# Shaping a minibinder against a Rhizobium RNA ligase family protein

We start with a helical minibinder of 81 residues, set against a 2'-5' RNA ligase family protein from an unclassified Rhizobium. Everything here is computed rather than measured: the structures are models, and the effects on binding are predicted from them.

The target sequence: MILTARLPEQDLAFFDGLRRIHFPPGRNHVTAHLTVFYRVSDWHLSTIHQLLEVVASSHSPMQASTTGIWHLGSGVAFTLDSPELERIRGVLREKFEPWLSPEDKQGWRPHITIQNGADRARVAASYAAVTAAFQPRLLSITGLDLWTYRGGPWRAEGSFAFSDNDHLGTVGST

The starting binder: MTAEEEALELIRELVEAIASGDRRRIRRAARRLVWMGDLDRTRAVMRRYLARSGFSREEAERIFERASEALDREDRRVEYD

Predicted starting complex, target first:
Amino acid sequence: MILTARLPEQDLAFFDGLRRIHFPPGRNHVTAHLTVFYRVSDWHLSTIHQLLEVVASSHSPMQASTTGIWHLGSGVAFTLDSPELERIRGVLREKFEPWLSPEDKQGWRPHITIQNGADRARVAASYAAVTAAFQPRLLSITGLDLWTYRGGPWRAEGSFAFSDNDHLGTVGST
Amino acid sequence: MTAEEEALELIRELVEAIASGDRRRIRRAARRLVWMGDLDRTRAVMRRYLARSGFSREEAERIFERASEALDREDRRVEYD
Repeated sequence: MILTARLPEQDLAFFDGLRRIHFPPGRNHVTAHLTVFYRVSDWHLSTIHQLLEVVASSHSPMQASTTGIWHLGSGVAFTLDSPELERIRGVLREKFEPWLSPEDKQGWRPHITIQNGADRARVAASYAAVTAAFQPRLLSITGLDLWTYRGGPWRAEGSFAFSDNDHLGTVGST
Repeated sequence: MTAEEEALELIRELVEAIASGDRRRIRRAARRLVWMGDLDRTRAVMRRYLARSGFSREEAERIFERASEALDREDRRVEYD
């Protein structure tokens, strides 16, 4: 299973626009996404689902900002900063530890990929253009999404919205 | 469908693909099992499947070794974006 952070469609649209420009023809198979864990054990889906419900319900929507451009070798990504999301990932990493891949137990560098599977000349051109146009962008993170992946299309397994705090304005409603 | 039920379907596909020598089917079934995670548990389920499938001990061991090699190959090929 794959775990992603949920962004609003309006924030994803910027990156999806860049994916349409920079991915080689026939290589752009998925929409823009922010991966939290790449391979969580399917054998523990029920327990993982329950843990994600609890963790998500105890947090509010949060922010991330783009910090730069990362040269992936065969692609280009935006790097992100989100101290609160990094803290949540740390909590989840501890809870999921025996069910994570070795790669997911290593250091995490949050990013949104806008090109992969490109040759060196195409990567160099995209990296230069995207770096020259770079401005810090504020993004919203509104939840966590869980997916099944078998080397094909991603299948939704669960969606876990971050809770708004139950304080609203002057009425004191929930 | 449970994770074990899904794994058994993919294990059956992998065993059939090995018997037919179909490299594309072998790769596809192995890749799907790898993405389930926990390959030690996958191997344990596969041993139980092969033990009940009417193969000789020698045939079952040969199939298990070929399947394990395919799983290890696909596990090394996993790319994270």

The binder rests mostly on the target's loops. Its Ala3, Glu4, Ala7, Met36, Gly37, Arg41 and Val45 gather around target Trp43. From its second helix, Arg32 leans on target Arg150, and Trp35 lies against Arg39, Tyr149 and Arg150. Binder Glu6 and Asp75 form salt bridges with target Arg150 and Arg39, respectively, while Tyr80, in the binder's tail, touches Tyr38 and Glu103.

## 1. Tyrosine in place of Val34

Tyrosine in place of Val34 gives no predicted change in binding. The valine, in the binder's second helix, only grazes target Arg39. Tyrosine lies against that arginine and hydrogen-bonds to it, and binder Asp38 picks up a contact with target Trp43. Extra contacts need not add up to a gain, and we keep the starting design.

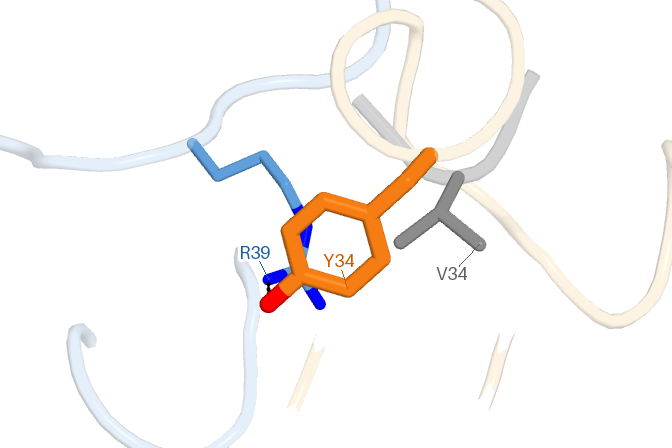
Tyrosine in place of Val34 beside target Arg39, with the old side chain gray, the new one orange and the target's residues blue. Throughout, dashed lines are the polar contacts of just the one model drawn; the text follows the consensus of the predictions, so the two can differ.

## 2. Alanine in place of Arg32

With alanine in place of Arg32, the interface is predicted to become much stronger. Both side chains touch target Arg150 from the second helix. The likely difference is charge: alanine keeps the contact without pressing one positive group against another. This mutant becomes the best design so far.

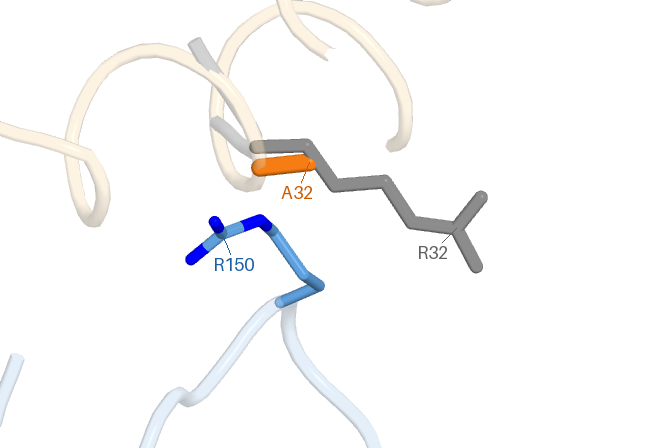
Alanine in place of Arg32, with target Arg150.

## 3. Phenylalanine in place of Asp81

For phenylalanine in place of Asp81, the predicted affinity comes out ahead of the best design so far. In that design, the aspartate at the very end of the binder hydrogen-bonds to target His111 and Thr113. Phenylalanine instead settles against Ile2, Val30, Tyr149 and Trp154. Covering this hydrophobic, partly aromatic patch seems worth more than the lost hydrogen bonds. We carry it forward alongside Ala32.

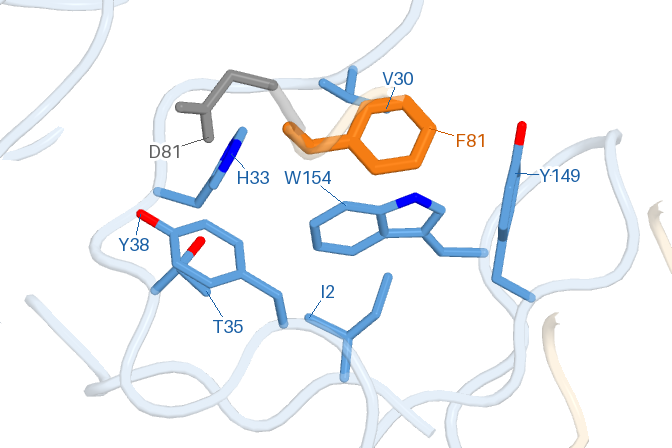
Phenylalanine in place of Asp81, with target residues including Ile2, Val30, Tyr149 and Trp154.

## 4. Isoleucine in place of Tyr80

Next comes isoleucine in place of Tyr80, which is predicted to underperform the best design so far. This tail tyrosine touches target Tyr38 and Glu103 and hydrogen-bonds to the glutamate. Isoleucine, with no hydroxyl, keeps only Tyr38. Binder Trp35 gains a contact with Tyr38, but Phe81 loses target Val30, so the cost may include a shift of the tail. Tyrosine stays.

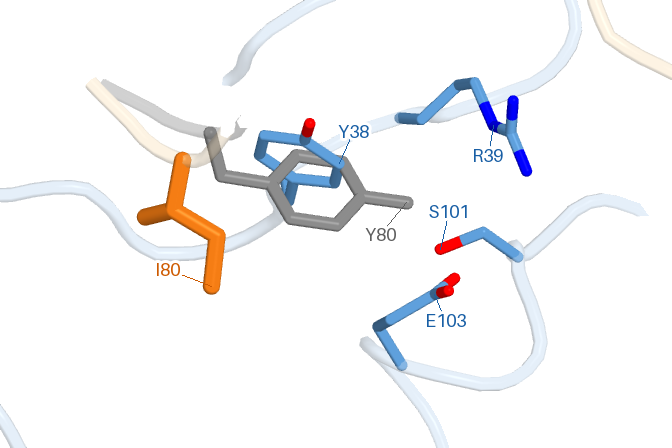
Isoleucine in place of Tyr80, with target Tyr38, Arg39, Ser101 and Glu103.

## 5. Valine in place of Phe81

With valine in place of Phe81, the binder appears in the model to hold the target less tightly. The terminal residue leaves target Ile2, Val30, Tyr149 and Trp154 and rests on Asn116 instead. Valine is hydrophobic too, so the patch probably also needs the reach or the flat face of a ring. We keep phenylalanine.

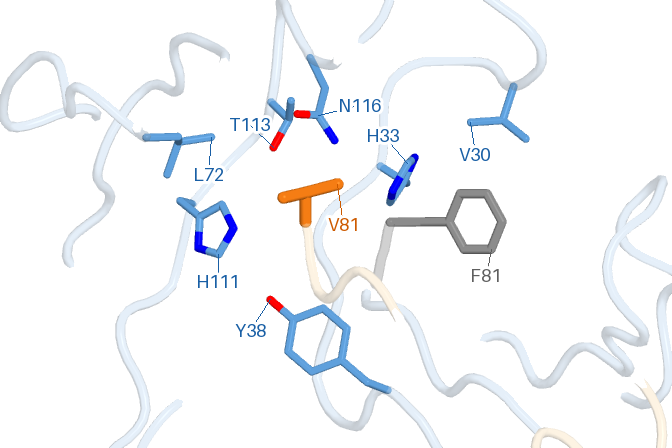
Valine in place of Phe81, with target residues including Val30, Tyr38 and Asn116.

## 6. Arginine in place of Ala32

Now we put arginine back in place of Ala32, and the predicted verdict is destabilizing for binding. Like alanine, it touches target Arg150, and it even adds a hydrogen bond to that residue's backbone. Apparently this does not pay for bringing a long, positive side chain up to another. The comparison favors alanine in both directions, and alanine stays.

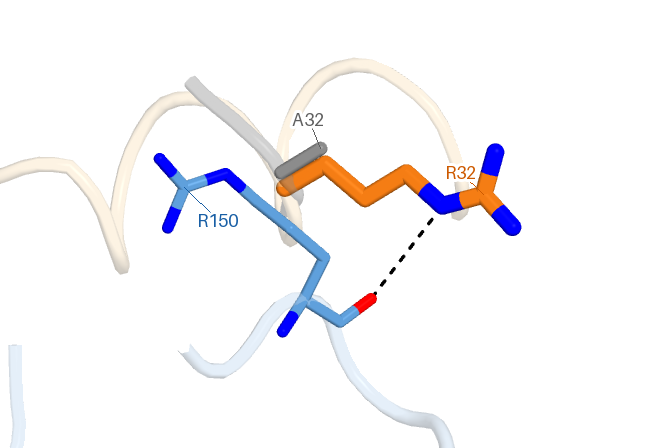
Arginine in place of Ala32, with target Arg150.

## 7. Lysine in place of Arg31

Lysine in place of Arg31 makes a better binder, by prediction. From the second helix, the arginine hardly reaches target Gly151, whereas lysine sits against it. The charge is unchanged, so shape is the more plausible explanation: a slimmer tip may fit more closely against this loop. Lys31 joins Ala32 and Phe81 in the best design so far.

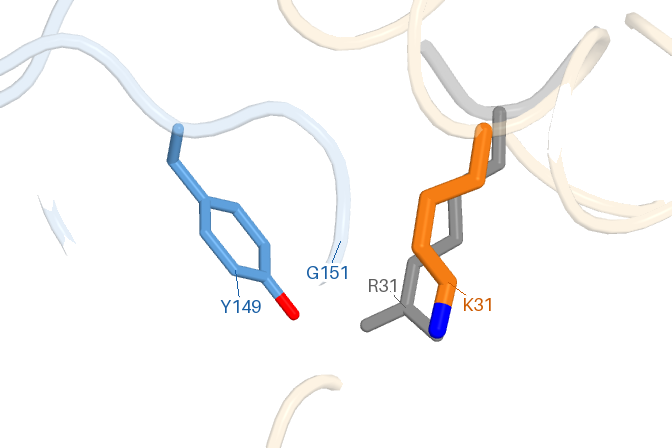
Lysine in place of Arg31, with target Tyr149 and Gly151.

## 8. Isoleucine in place of Val78

With isoleucine in place of Val78, we expect an interface that is neither stronger nor weaker. The valine, in the binder's tail, has no lasting contact with the target. The longer isoleucine reaches target Arg39, which also gains a contact with binder Tyr80 and a hydrogen bond to the backbone of binder Val34. Again, more contact with Arg39 brings no clear return, and valine stays.

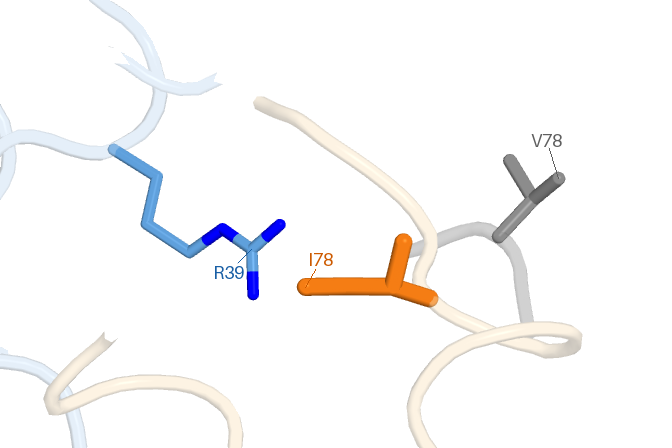
Isoleucine in place of Val78, with target Arg39.

## 9. Alanine in place of Arg41

For alanine in place of Arg41, the computed affinity comes out about even with the best design so far. This position, in the binder's third helix, touches target Trp43 with either residue. That suggests the arginine's length and charge contribute little here. With nothing gained, we leave Arg41 as it is.

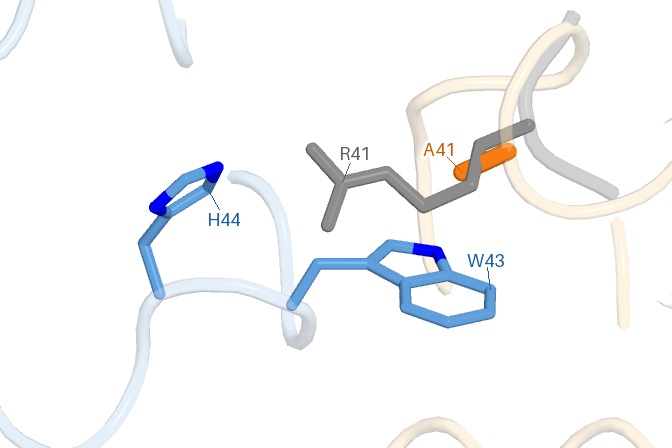
Alanine in place of Arg41, with target Trp43 and His44.

## 10. Lysine in place of Val34

We try lysine in place of Val34, and the mutant is predicted to perform much like the best design so far. Where valine just brushes target Arg39, lysine lies against it and brings a like charge close. Added contact may offset the repulsion, or this position may simply matter little, which would fit the tyrosine result too. We keep valine.

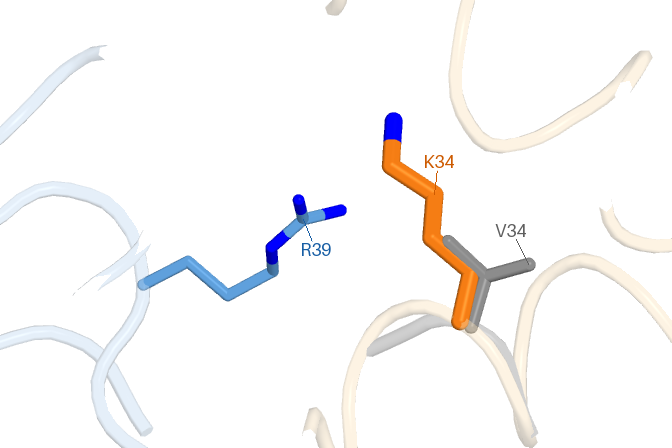
Lysine in place of Val34, with target Arg39.

## 11. Aspartate in place of Phe81

With aspartate back in place of Phe81, the modelled binder appears to grip the target less tightly. In the best design so far, the ring lies against target Ile2, Tyr38, Tyr149 and Trp154. Aspartate touches and hydrogen-bonds to Tyr38 and His111, while its backbone bonds to Asn116. These polar contacts seem a poor trade for the hydrophobic patch, so phenylalanine remains.

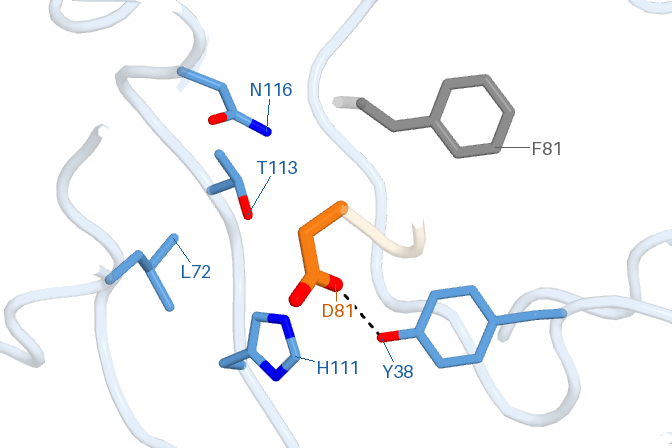
Aspartate in place of Phe81, with the old binder laid onto the new pose and target residues including Tyr38, His111 and Asn116.

## 12. Isoleucine in place of Trp35

Here the substitution is isoleucine in place of Trp35, and the predicted verdict is strongly destabilizing for binding. From the second helix, tryptophan spans target Ile2, Tyr38, Arg39 and Tyr149. Isoleucine keeps Tyr149 and touches Arg150 but gives up the rest, and binder Lys31 loses its contact with Gly151. The broad indole ring probably covers a surface that a short, branched chain cannot. Tryptophan stays.

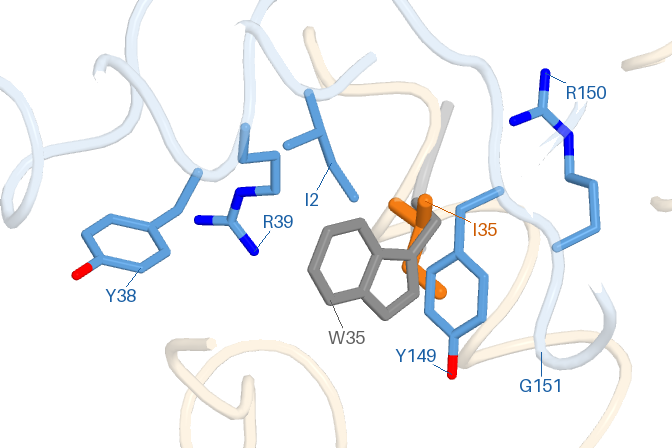
Isoleucine in place of Trp35, with target Ile2, Tyr38, Arg39, Tyr149, Arg150 and Gly151.

## 13. Alanine in place of Phe81

Alanine in place of Phe81 yields a far worse binder in the prediction. The ring's contacts with target Ile2, Tyr38, Tyr149 and Trp154 all disappear, leaving a hydrogen bond from the binder's backbone to Asn116. Valine and aspartate at least find something else to lie against, which may be why they cost less. We do not take this mutant forward.

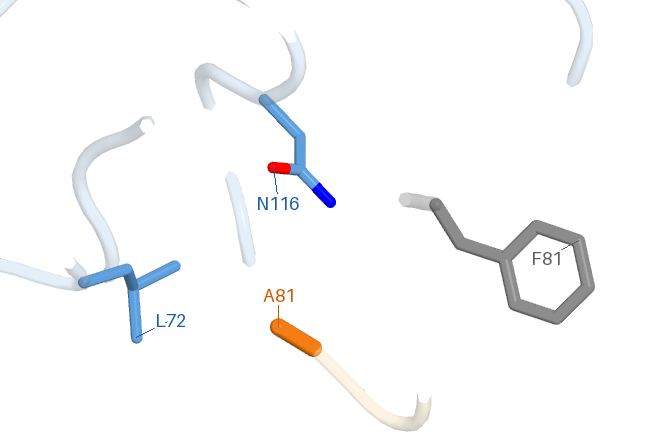
Alanine in place of Phe81, with the old binder laid onto the new pose and target Leu72 and Asn116.

## 14. Glutamate in place of Met36

With glutamate in place of Met36, the interface is predicted to become far weaker. Methionine, in the second helix, rests on target Asp42, and their backbones share a hydrogen bond. The mutant cannot be placed reliably on the target, so we have no new contacts to read. Repulsion between glutamate and Asp42 is a reasonable guess, but only a guess. We keep methionine.

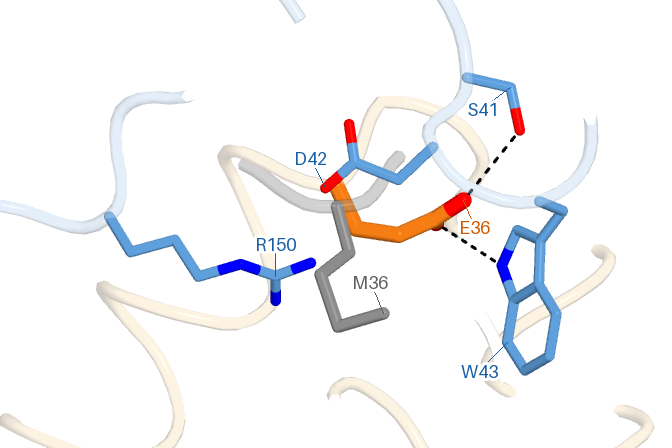
Glutamate in place of Met36, with target Ser41, Asp42, Trp43 and Arg150.

## 15. Asparagine in place of Phe81

For asparagine in place of Phe81, the predicted affinity falls behind the best design so far. Asparagine leaves the ring's patch, touches target Leu72 and bonds through its backbone to Asn116. The backbone of binder Tyr80 also gains a hydrogen bond to target Tyr38. Since a neutral amide falls short as aspartate does, the missing ring seems a better explanation than charge. Phenylalanine stays.

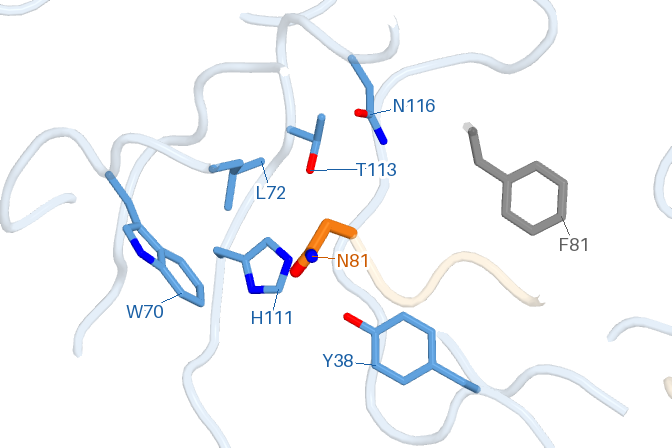
Asparagine in place of Phe81, with the old binder laid onto the new pose and target residues including Tyr38, Leu72 and Asn116.

## 16. Aspartate in place of Glu4

We assess aspartate in place of Glu4, and in the calculation it performs about like the best design so far. Both residues touch target Trp43 from the binder's first helix. The substitution shortens the side chain while preserving charge and contact, so the exact length seems unimportant. We keep glutamate.

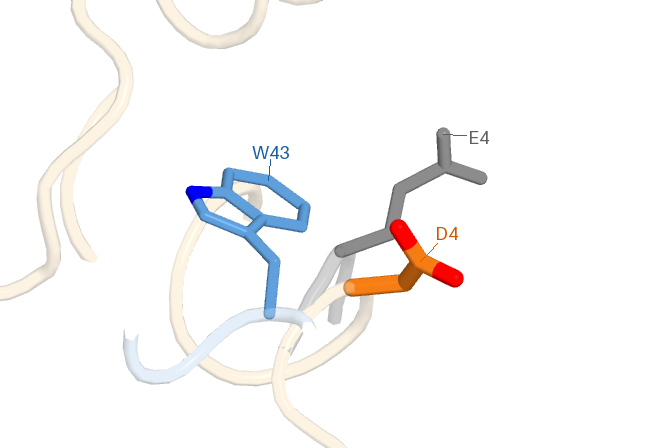
Aspartate in place of Glu4, with target Trp43.

## 17. Phenylalanine in place of Gly37

With phenylalanine in place of Gly37, the binder is predicted to bind much less tightly. This glycine, in the loop after the second helix, hydrogen-bonds through its backbone to target Trp43. The mutant has no trustworthy bound arrangement, so contacts cannot explain the loss. A ring may crowd the site, or the turn may need a backbone shape that glycine adopts easily. Glycine stays.

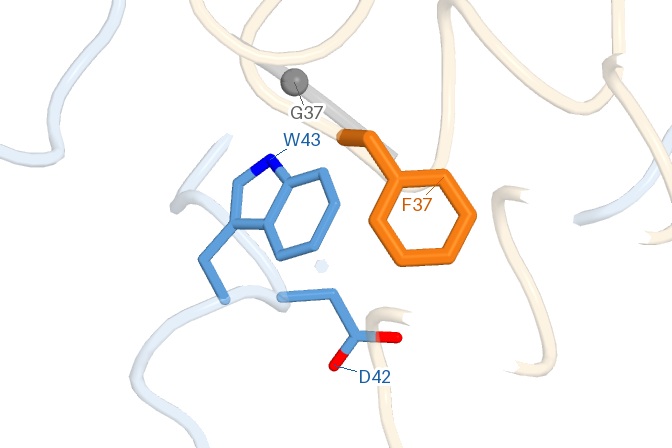
Phenylalanine in place of Gly37, with target Asp42 and Trp43.

## What this target asks of a binder

The best design overall carries lysine in place of Arg31, alanine in place of Arg32 and phenylalanine in place of Asp81. It is predicted to bind far better than the starting design, and its interface is modelled with confidence.

The final sequence: MTAEEEALELIRELVEAIASGDRRRIRRAAKALVWMGDLDRTRAVMRRYLARSGFSREEAERIFERASEALDREDRRVEYF

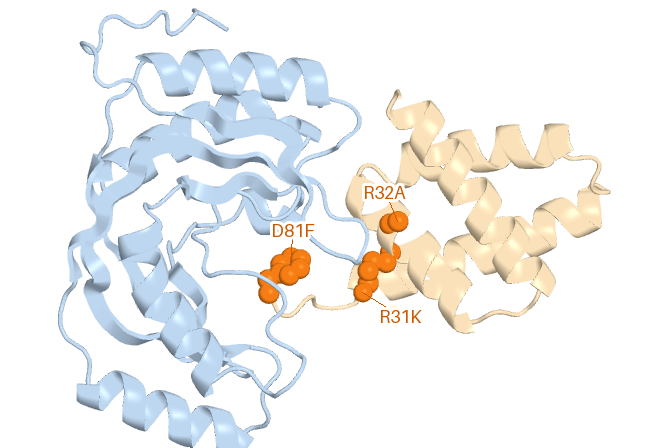
The whole final complex, with the target pale blue, the binder pale orange and the side chains that differ from the start as orange spheres.

The predictions favor large aromatic side chains at binder positions 35 and 81. Trp35 and Phe81 share target Ile2, Tyr38 and Tyr149, with Trp35 extending to Arg39 and Phe81 to Trp154. Every smaller replacement tried, polar or hydrophobic, does worse. Next door, position 80 favors tyrosine over isoleucine, although its partners shift, ending as target Asn116 and Gly117.

Along the target loop bearing Arg150 and Gly151, the models prefer a small, uncharged residue at binder position 32 and lysine over arginine at 31. By target Asp42 and Trp43, they favor keeping Met36 and Gly37, whose backbones make hydrogen bonds there. Binder positions 4, 34, 41 and 78 tolerate the substitutions tried, without benefit, while the salt bridges from Glu6 and Asp75 persist untested.

What the predictions argue against is arginine at 32, glutamate at 36, a bulky ring at 37, and giving up the rings at 35 and 81, even in exchange for new hydrogen bonds at the tail.